The binder covered a largely helical surface on a carboxymuconolactone decarboxylase family protein from Burkholderiaceae. Leucine, isoleucine and methionine made much of that surface nonpolar, with a few charged and polar side chains among them. The binder was a three-helix miniprotein of 78 residues. All structures and changes in binding described here were computed, not measured in the lab.

Target sequence: MSTFARIAANRLRNMACPLTEHERLSIANLIDILSNDVGRCHTCLQQMAKLMGDDFQAGTDLTIVLPVQLAALLNGEDR

Starting binder sequence: PPTARERVINQRQLADASEEALKRRRRYKREGSPASRRALKEAAIAFVDALWDAYGKYSDDPRPVNALKTSRATIVRA

Backbone model:
Amino acid sequence: MSTFARIAANRLRNMACPLTEHERLSIANLIDILSNDVGRCHTCLQQMAKLMGDDFQAGTDLTIVLPVQLAALLNGEDR
Amino acid sequence: PPTARERVINQRQLADASEEALKRRRRYKREGSPASRRALKEAAIAFVDALWDAYGKYSDDPRPVNALKTSRATIVRA
């Protein structure tokens, strides 16, 4: 996933070479797929964070933070 | 890479695991009993395993991958 997105972003940044029609359509499709995947997973994790009473900052990786908070609660910490 | 069908299944499993973890967290915070703690621990492990299936095993970034492994071990040992 991240490899294809990185390649597409680098291609878009290449100001010397206009996109072909195929490249335009392929990148548009990739953006749609990534947007849908992020939206589904992000909504699930954001709902969990909200229900746990946390207000997280932009850029917080919930896949890291949420397991840590559950571990802390199990170890008698206040989460 | 996961197929479209695998992505849907993984996302549904993650949603289910997160909902169950929240339910058992509420129970544990209410009861504070060893049984409710064990139930939460089981749900927390299942949640981390769902994160692994949805994200971790497809990731080429070692930071979240290692964090998931560490958190799983910490939960198991709790």

Each trial applied mutations to the baseline, meaning the best binder up to that point, and was compared with it. Target residues are labelled as such, and all others belong to the binder.

Trial 1 combined R25L and Y28F on the first helix and was predicted to boost binding greatly. R25 had touched target M52 and L73 and hydrogen-bonded to the backbone of that methionine, whereas L25 lay against target M48, L51 and M52. Leucine plausibly suited this greasy patch better than a charged side chain. F28 kept the tyrosine's contact with target L73. The binder also shifted, bringing V8 to target L30 and Q11 to target L34 and V38 while breaking the salt bridge from R7 to target D37, so the gain may not have been purely local. Both mutations entered the baseline.

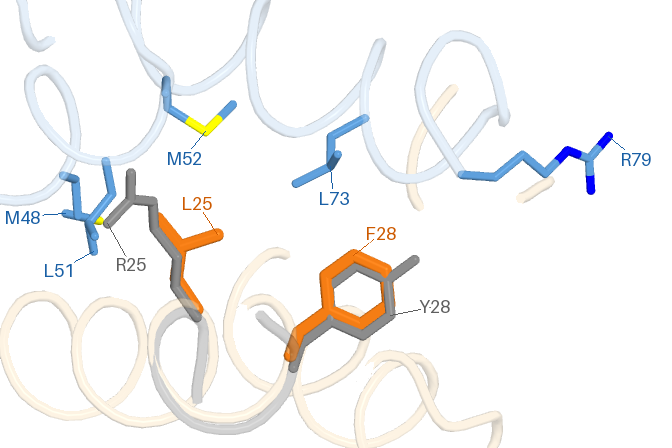
R25L and Y28F near target M48, L51, M52 and L73, with the old binder laid onto the new pose, old side chains gray, new ones orange and target residues blue. The close-ups each come from a single predicted structure, whose polar contacts are dashed; only those that persist from model to model count as bonds in the text.

In trial 2, R7L and L25V left predicted binding about the same. R7 had only grazed target L34, while L7 reached target F4 and I7. The shorter V25 kept target L51 and M52 but traded target M48 for L73. This rearrangement of nonpolar contacts brought no net advantage, and neither mutation was kept.

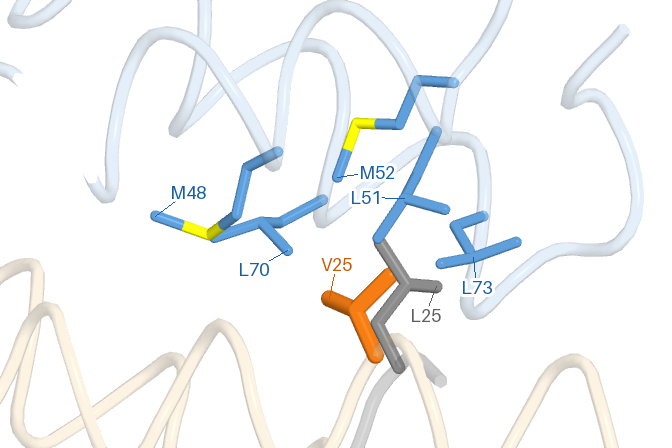
L25V among target M48, L51, M52, L70 and L73.

R12Y with L40Q, in trial 3, was expected to hurt binding severely. R12 had formed a salt bridge with target D37, and L40 had rested on target L74. The variant could not be placed reliably on the target, so its contacts were unknown. Removing the charge pair or putting a polar amide beside a leucine could each have been responsible. The baseline stood.

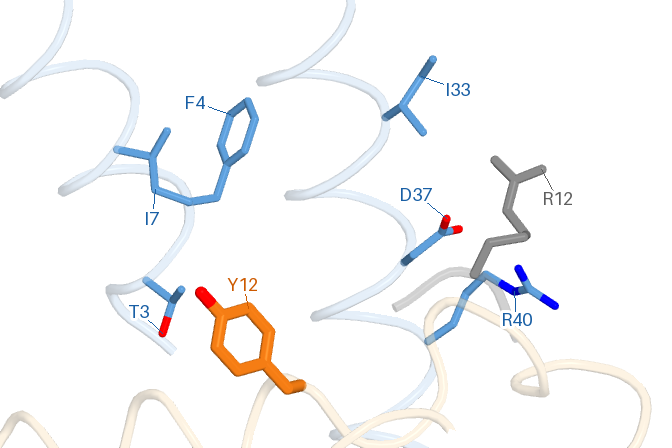
R12Y near target I33, D37 and R40, with the variant laid onto the earlier design's pose.

Trial 4 paired L14Y with Y55H and made little difference to predicted binding. Y14 touched target C41 just as the leucine had, suggesting room for a ring there. Y55 had only brushed target T63, so perhaps little was lost when H55 found no lasting partner. The pair was dropped.

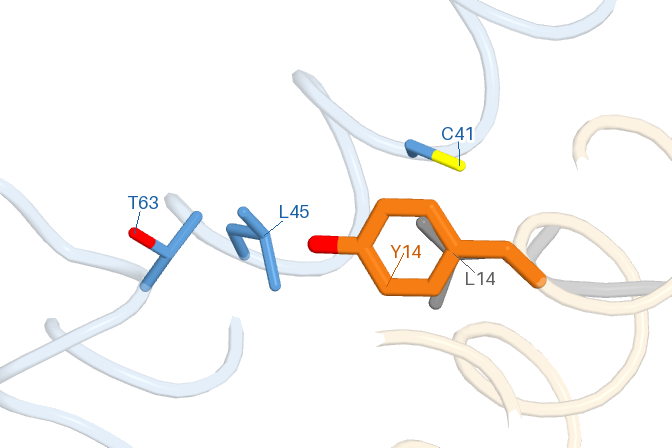
L14Y beside target C41, L45 and T63.

The mutations of trial 5, R12K and F28Y, were expected neither to help nor to hurt. K12 stayed against target D37 without the arginine's salt bridge, but also without its close approach to the like charge of target R40, and these effects may have offset each other. Y28 met target L73 as F28 had. The baseline was unchanged.

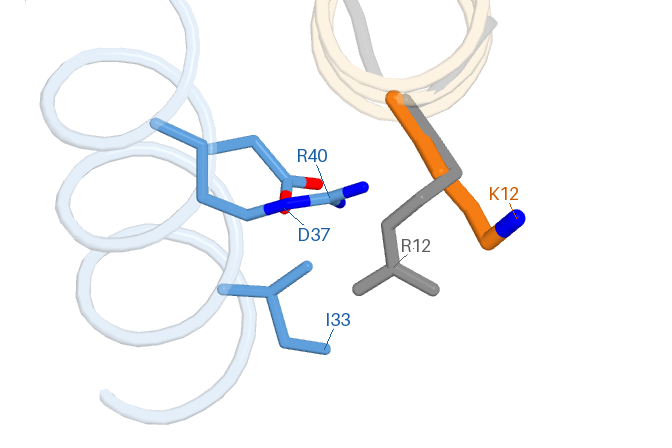
R12K with target I33, D37 and R40.

Trial 6 introduced A4L and P64L, which together were predicted to boost binding. A4 had made no stable contact, but the longer L4 reached target L30. On the third helix, P64 had touched target I64, and L64 covered target T63 as well. Nearby, Y55 settled against target T63 and A67 against target I64, while S71 gained a hydrogen bond to the backbone of target P67. Either leucine could have helped by burying more nonpolar surface, and their shares could not be separated. Both were carried forward.

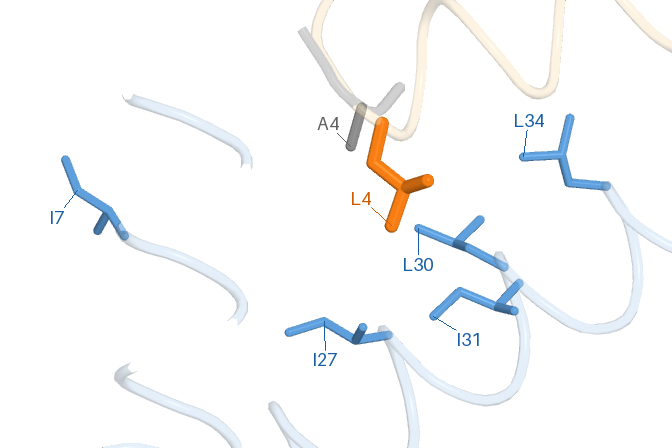
A4L near target I27, L30, I31 and L34.

With F28Y and K41R in trial 7, predicted binding held steady. Either ring at position 28 lay on target L73, and either basic side chain at position 41 lay on target L74. Lysine and arginine both have a hydrocarbon stem, which was probably what that leucine needed. Neither mutation was adopted.

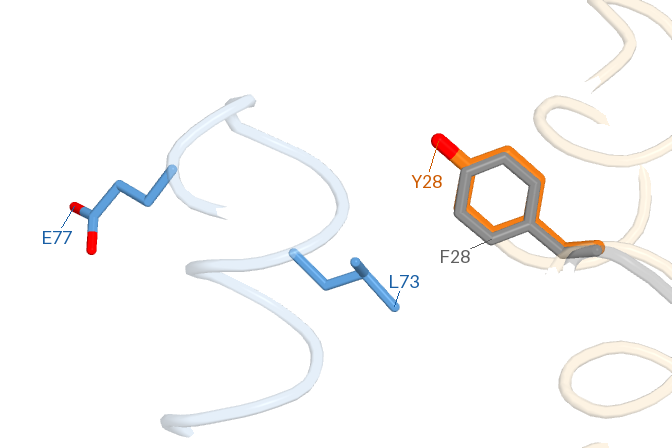
F28Y beside target L73 and E77.

Trial 8, A44L plus T74A, had no clear effect on expected binding. A44 had scarcely reached target L70 and L74, and L44 made fuller contact with both. Meanwhile A74 gave up the threonine's packing against target A71 and N75, forming a backbone hydrogen bond to the latter, and F47 lost target L70. Gains and losses may have cancelled, and the baseline remained.

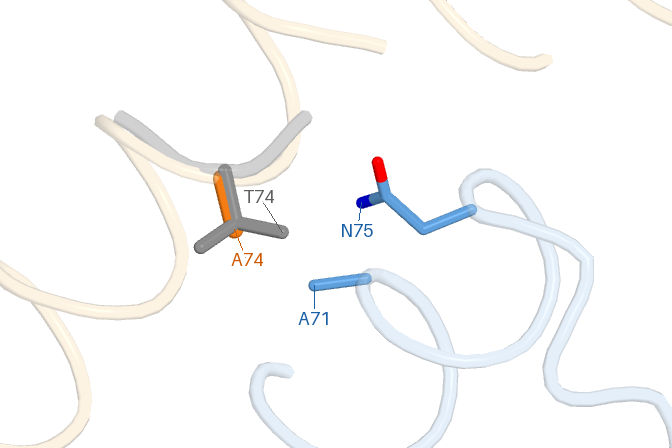
T74A next to target A71 and N75.

S18V and T74L followed in trial 9 and were predicted to leave binding much as it was. S18 had touched target C44, while V18 also reached target C41 and L45. L74 kept the contact with target A71 and made a backbone hydrogen bond to target N75. However, S71 lost its hydrogen bonds to the target backbone, possibly offsetting the wider nonpolar contact. The pair was set aside.

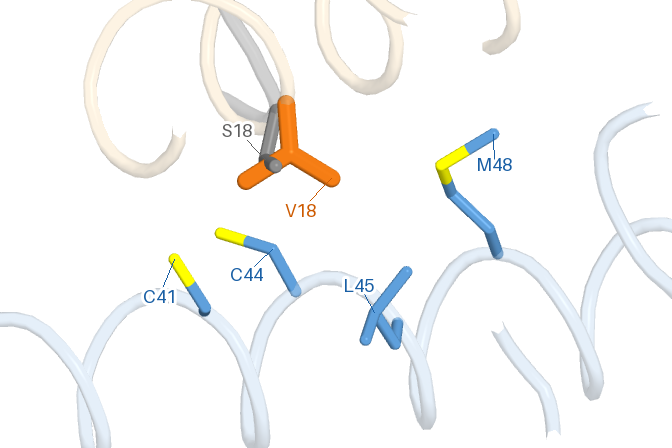
S18V among target C41, C44, L45 and M48.

In trial 10, Q11H and F28Y produced no appreciable change in predicted binding. H11 retained the glutamine's contacts with target L34 and V38 but not with target D37. Y28 stayed on target L73 and added a hydrogen bond to target E77. Such bonds often yield little when water can serve the same groups. Neither mutation was retained.

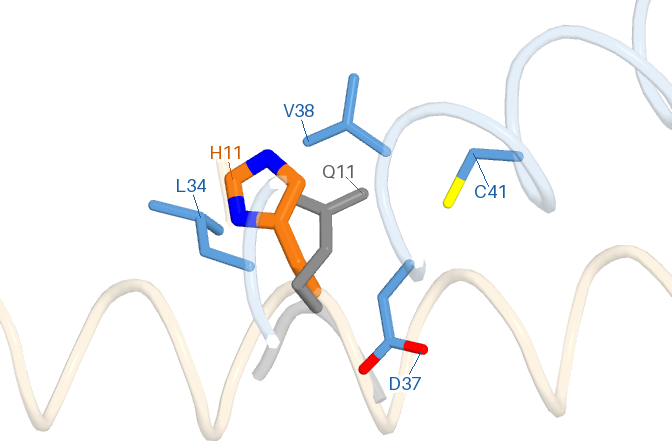
Q11H with target L34, D37, V38 and C41.

Trial 11 repeated R12K and F28Y, now with L4 and L64 present, and the predicted effect was again neutral. K12 only skimmed target D37 and R40, and Y28 preserved the contact with target L73. The arginine's salt bridge to target D37 thus seemed dispensable, at least while position 12 stayed positive. The baseline stayed in place.

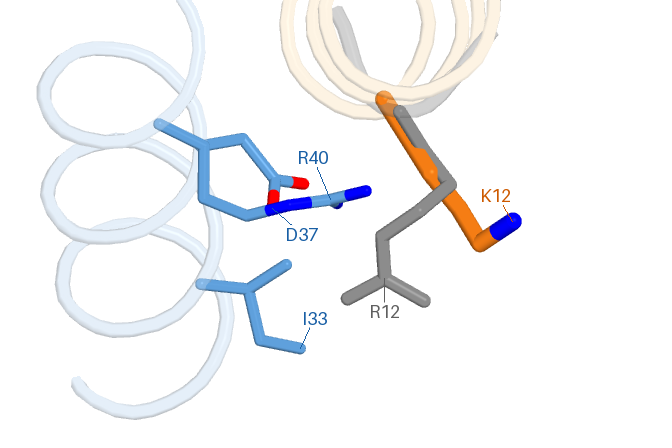
R12K near target I33, D37 and R40.

F28Y and I75L, in trial 12, were expected to leave binding about level. The ring at position 28 remained on target L73, and L75 met target A71 and L74 as the isoleucine had. This site apparently accepted either branching pattern in a nonpolar side chain of that size. The mutations were not carried forward.

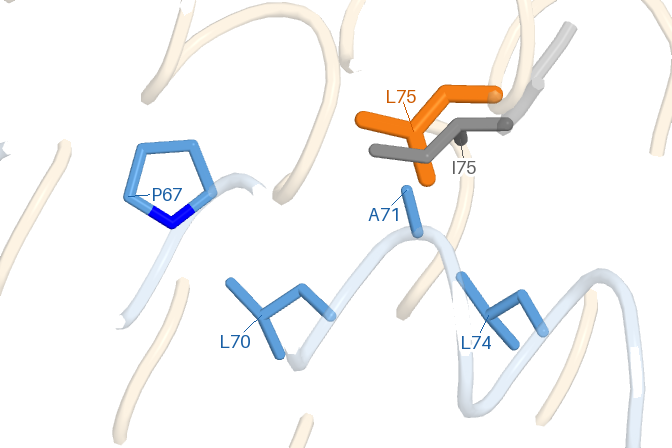
I75L beside target P67, L70, A71 and L74.

Trial 13 brought R37Q and R77F, with essentially no change in modelled binding. Q37 lost the arginine's packing against target L74 but kept the hydrogen bond to its backbone, which an amide can also donate. Position 77 had no persistent target contact as either arginine or phenylalanine, so the ring probably had nothing to bury against. The baseline held.

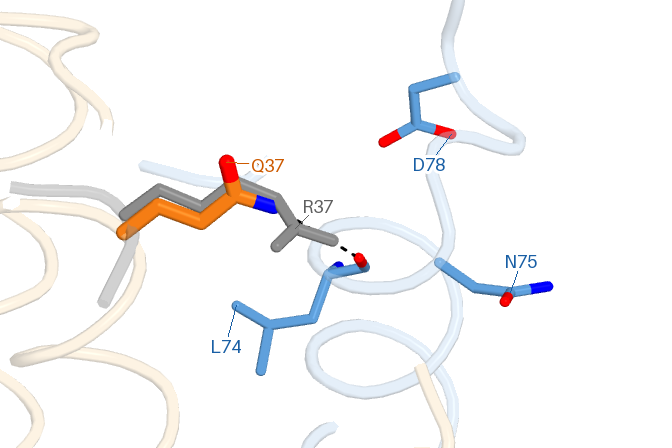
R37Q near target L74, N75 and D78.

For F47W and T74Y in trial 14, predicted binding roughly matched the baseline. F47 had contacted target L45, M48 and L70, whereas W47 lost the first of these and added target L66 and P67. Y74 kept target A71 and N75 and extended to hydrogen-bond with target E77. Elsewhere, L51 lost target P67. The larger rings seemed to fit without offering an advantage, and they were not kept.

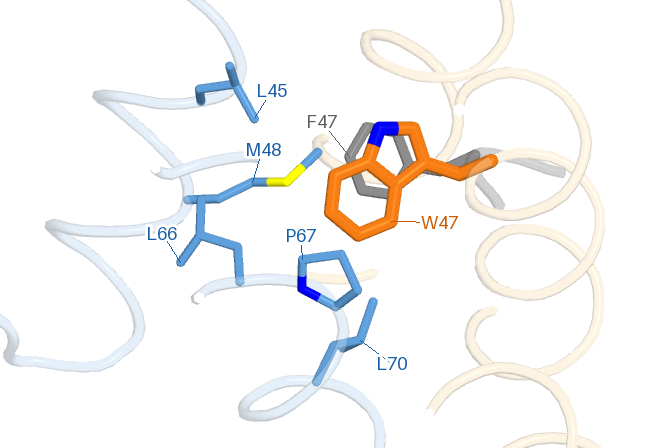
F47W among target L45, M48, L66, P67 and L70.

Trial 15 combined S71I with R77Y and was predicted to diminish binding. S71 had hydrogen-bonded to the backbone of target P67 and V68, while I71 touched both but had no hydroxyl to offer. Position 77 still lacked a stable contact. The same bonds had vanished in trial 9 without a net penalty, so isoleucine's bulk may have mattered too, in keeping with Y55 and L64 both losing target T63. The pair was rejected.

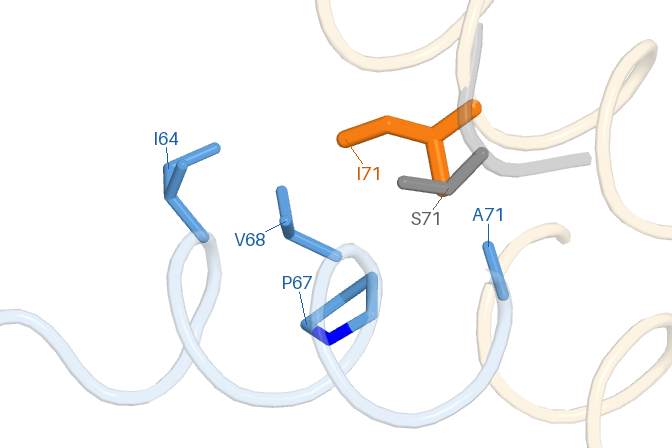
S71I beside target I64, P67, V68 and A71.

L68S and I75H, the mutations of trial 16, were expected to hurt binding. L68 had rested on target P67, and I75 on target A71 and L74, but neither replacement held a lasting contact. The neighbouring T74 also lost its packing against target A71 and N75. More polar side chains probably loosened the third helix from this nonpolar stretch, though neither mutation was tested alone. Both were discarded.

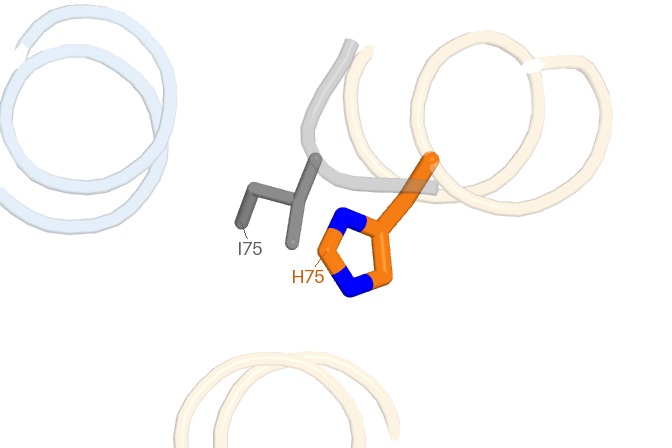
I75H with the old binder laid onto the new pose and no target residue close enough to be drawn.

In trial 17, V8W and L14Q were predicted to diminish binding. V8 had fitted against target L30 and I33, whereas W8 touched target L30 and L34, and L4 lost its own contact with target L30. Q14 remained beside target C41. The tryptophan may have crowded its neighbours, or the amide may have suited the cysteine less well than leucine or a tyrosine ring had. The baseline was retained.

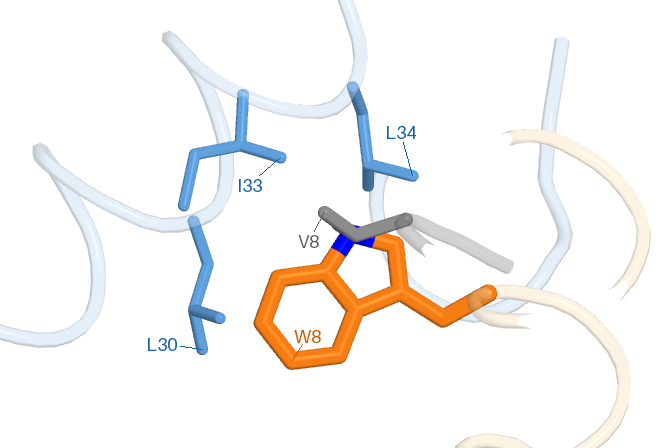
V8W near target L30, I33 and L34.

Trial 18 joined F28Y to F47E and was expected to hurt binding greatly. Y28 still lay on target L73, but E47 made only glancing contact with the target L45, M48 and L70 that F47 had engaged. Since F28Y had appeared in several neutral pairs, F47E was the likely cause. Glutamate offers less nonpolar surface than phenylalanine, and its charge is costly to bury among leucines and methionine. Neither mutation was kept.

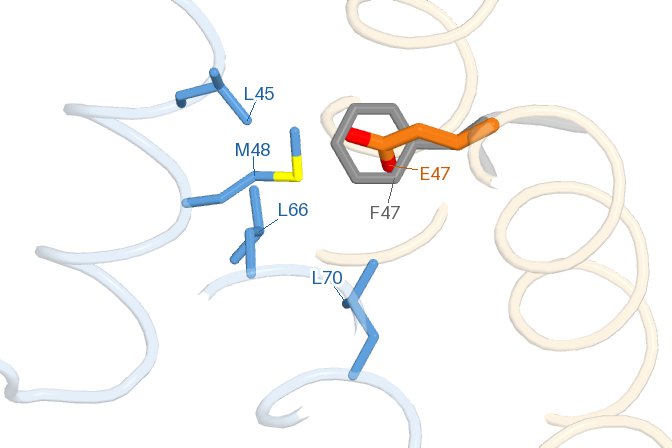
F47E among target L45, M48, L66 and L70.

The best design overall was the baseline set in trial 6. It carried A4L, R25L, Y28F and P64L and was predicted to bind far better than the start.

Final binder sequence: PPTLRERVINQRQLADASEEALKRLRRFKREGSPASRRALKEAAIAFVDALWDAYGKYSDDPRLVNALKTSRATIVRA

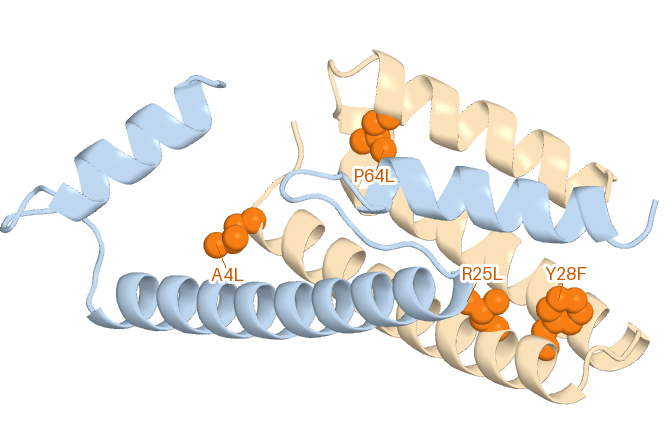
The whole final complex, with the target pale blue, the binder pale orange and side chains that differ from the start shown as orange spheres.

Against this target, the predictions favored nonpolar contact along all three binder helices. On the first, that meant L4 and a compact V8 at target L30, an aliphatic residue at position 25 against target L51 and M52, and either phenylalanine or tyrosine at position 28 on target L73. On the second, it meant an aromatic ring at position 47 against target M48 and L70, with L40 and a long side chain at position 41 beside target L74. On the third, it meant L64 on target T63 and I64, L68 on target P67, and isoleucine or leucine at position 75 on target A71 and L74. The favored designs also kept a few polar residues: a positive charge at position 12 near target D37, a hydrogen bond donor at position 37, and a small serine at position 71 next to the target backbone.

The predictions argued most clearly against a negative charge at position 47. With less certainty, because mutations came in pairs, they disfavored polar replacements at positions 14, 40, 68 and 75, tyrosine at position 12, and added bulk at positions 8 and 71. Variants with larger side chains at positions 18, 44, 47 and 74 reached more of the target but lost contacts elsewhere, and were not predicted to bind better.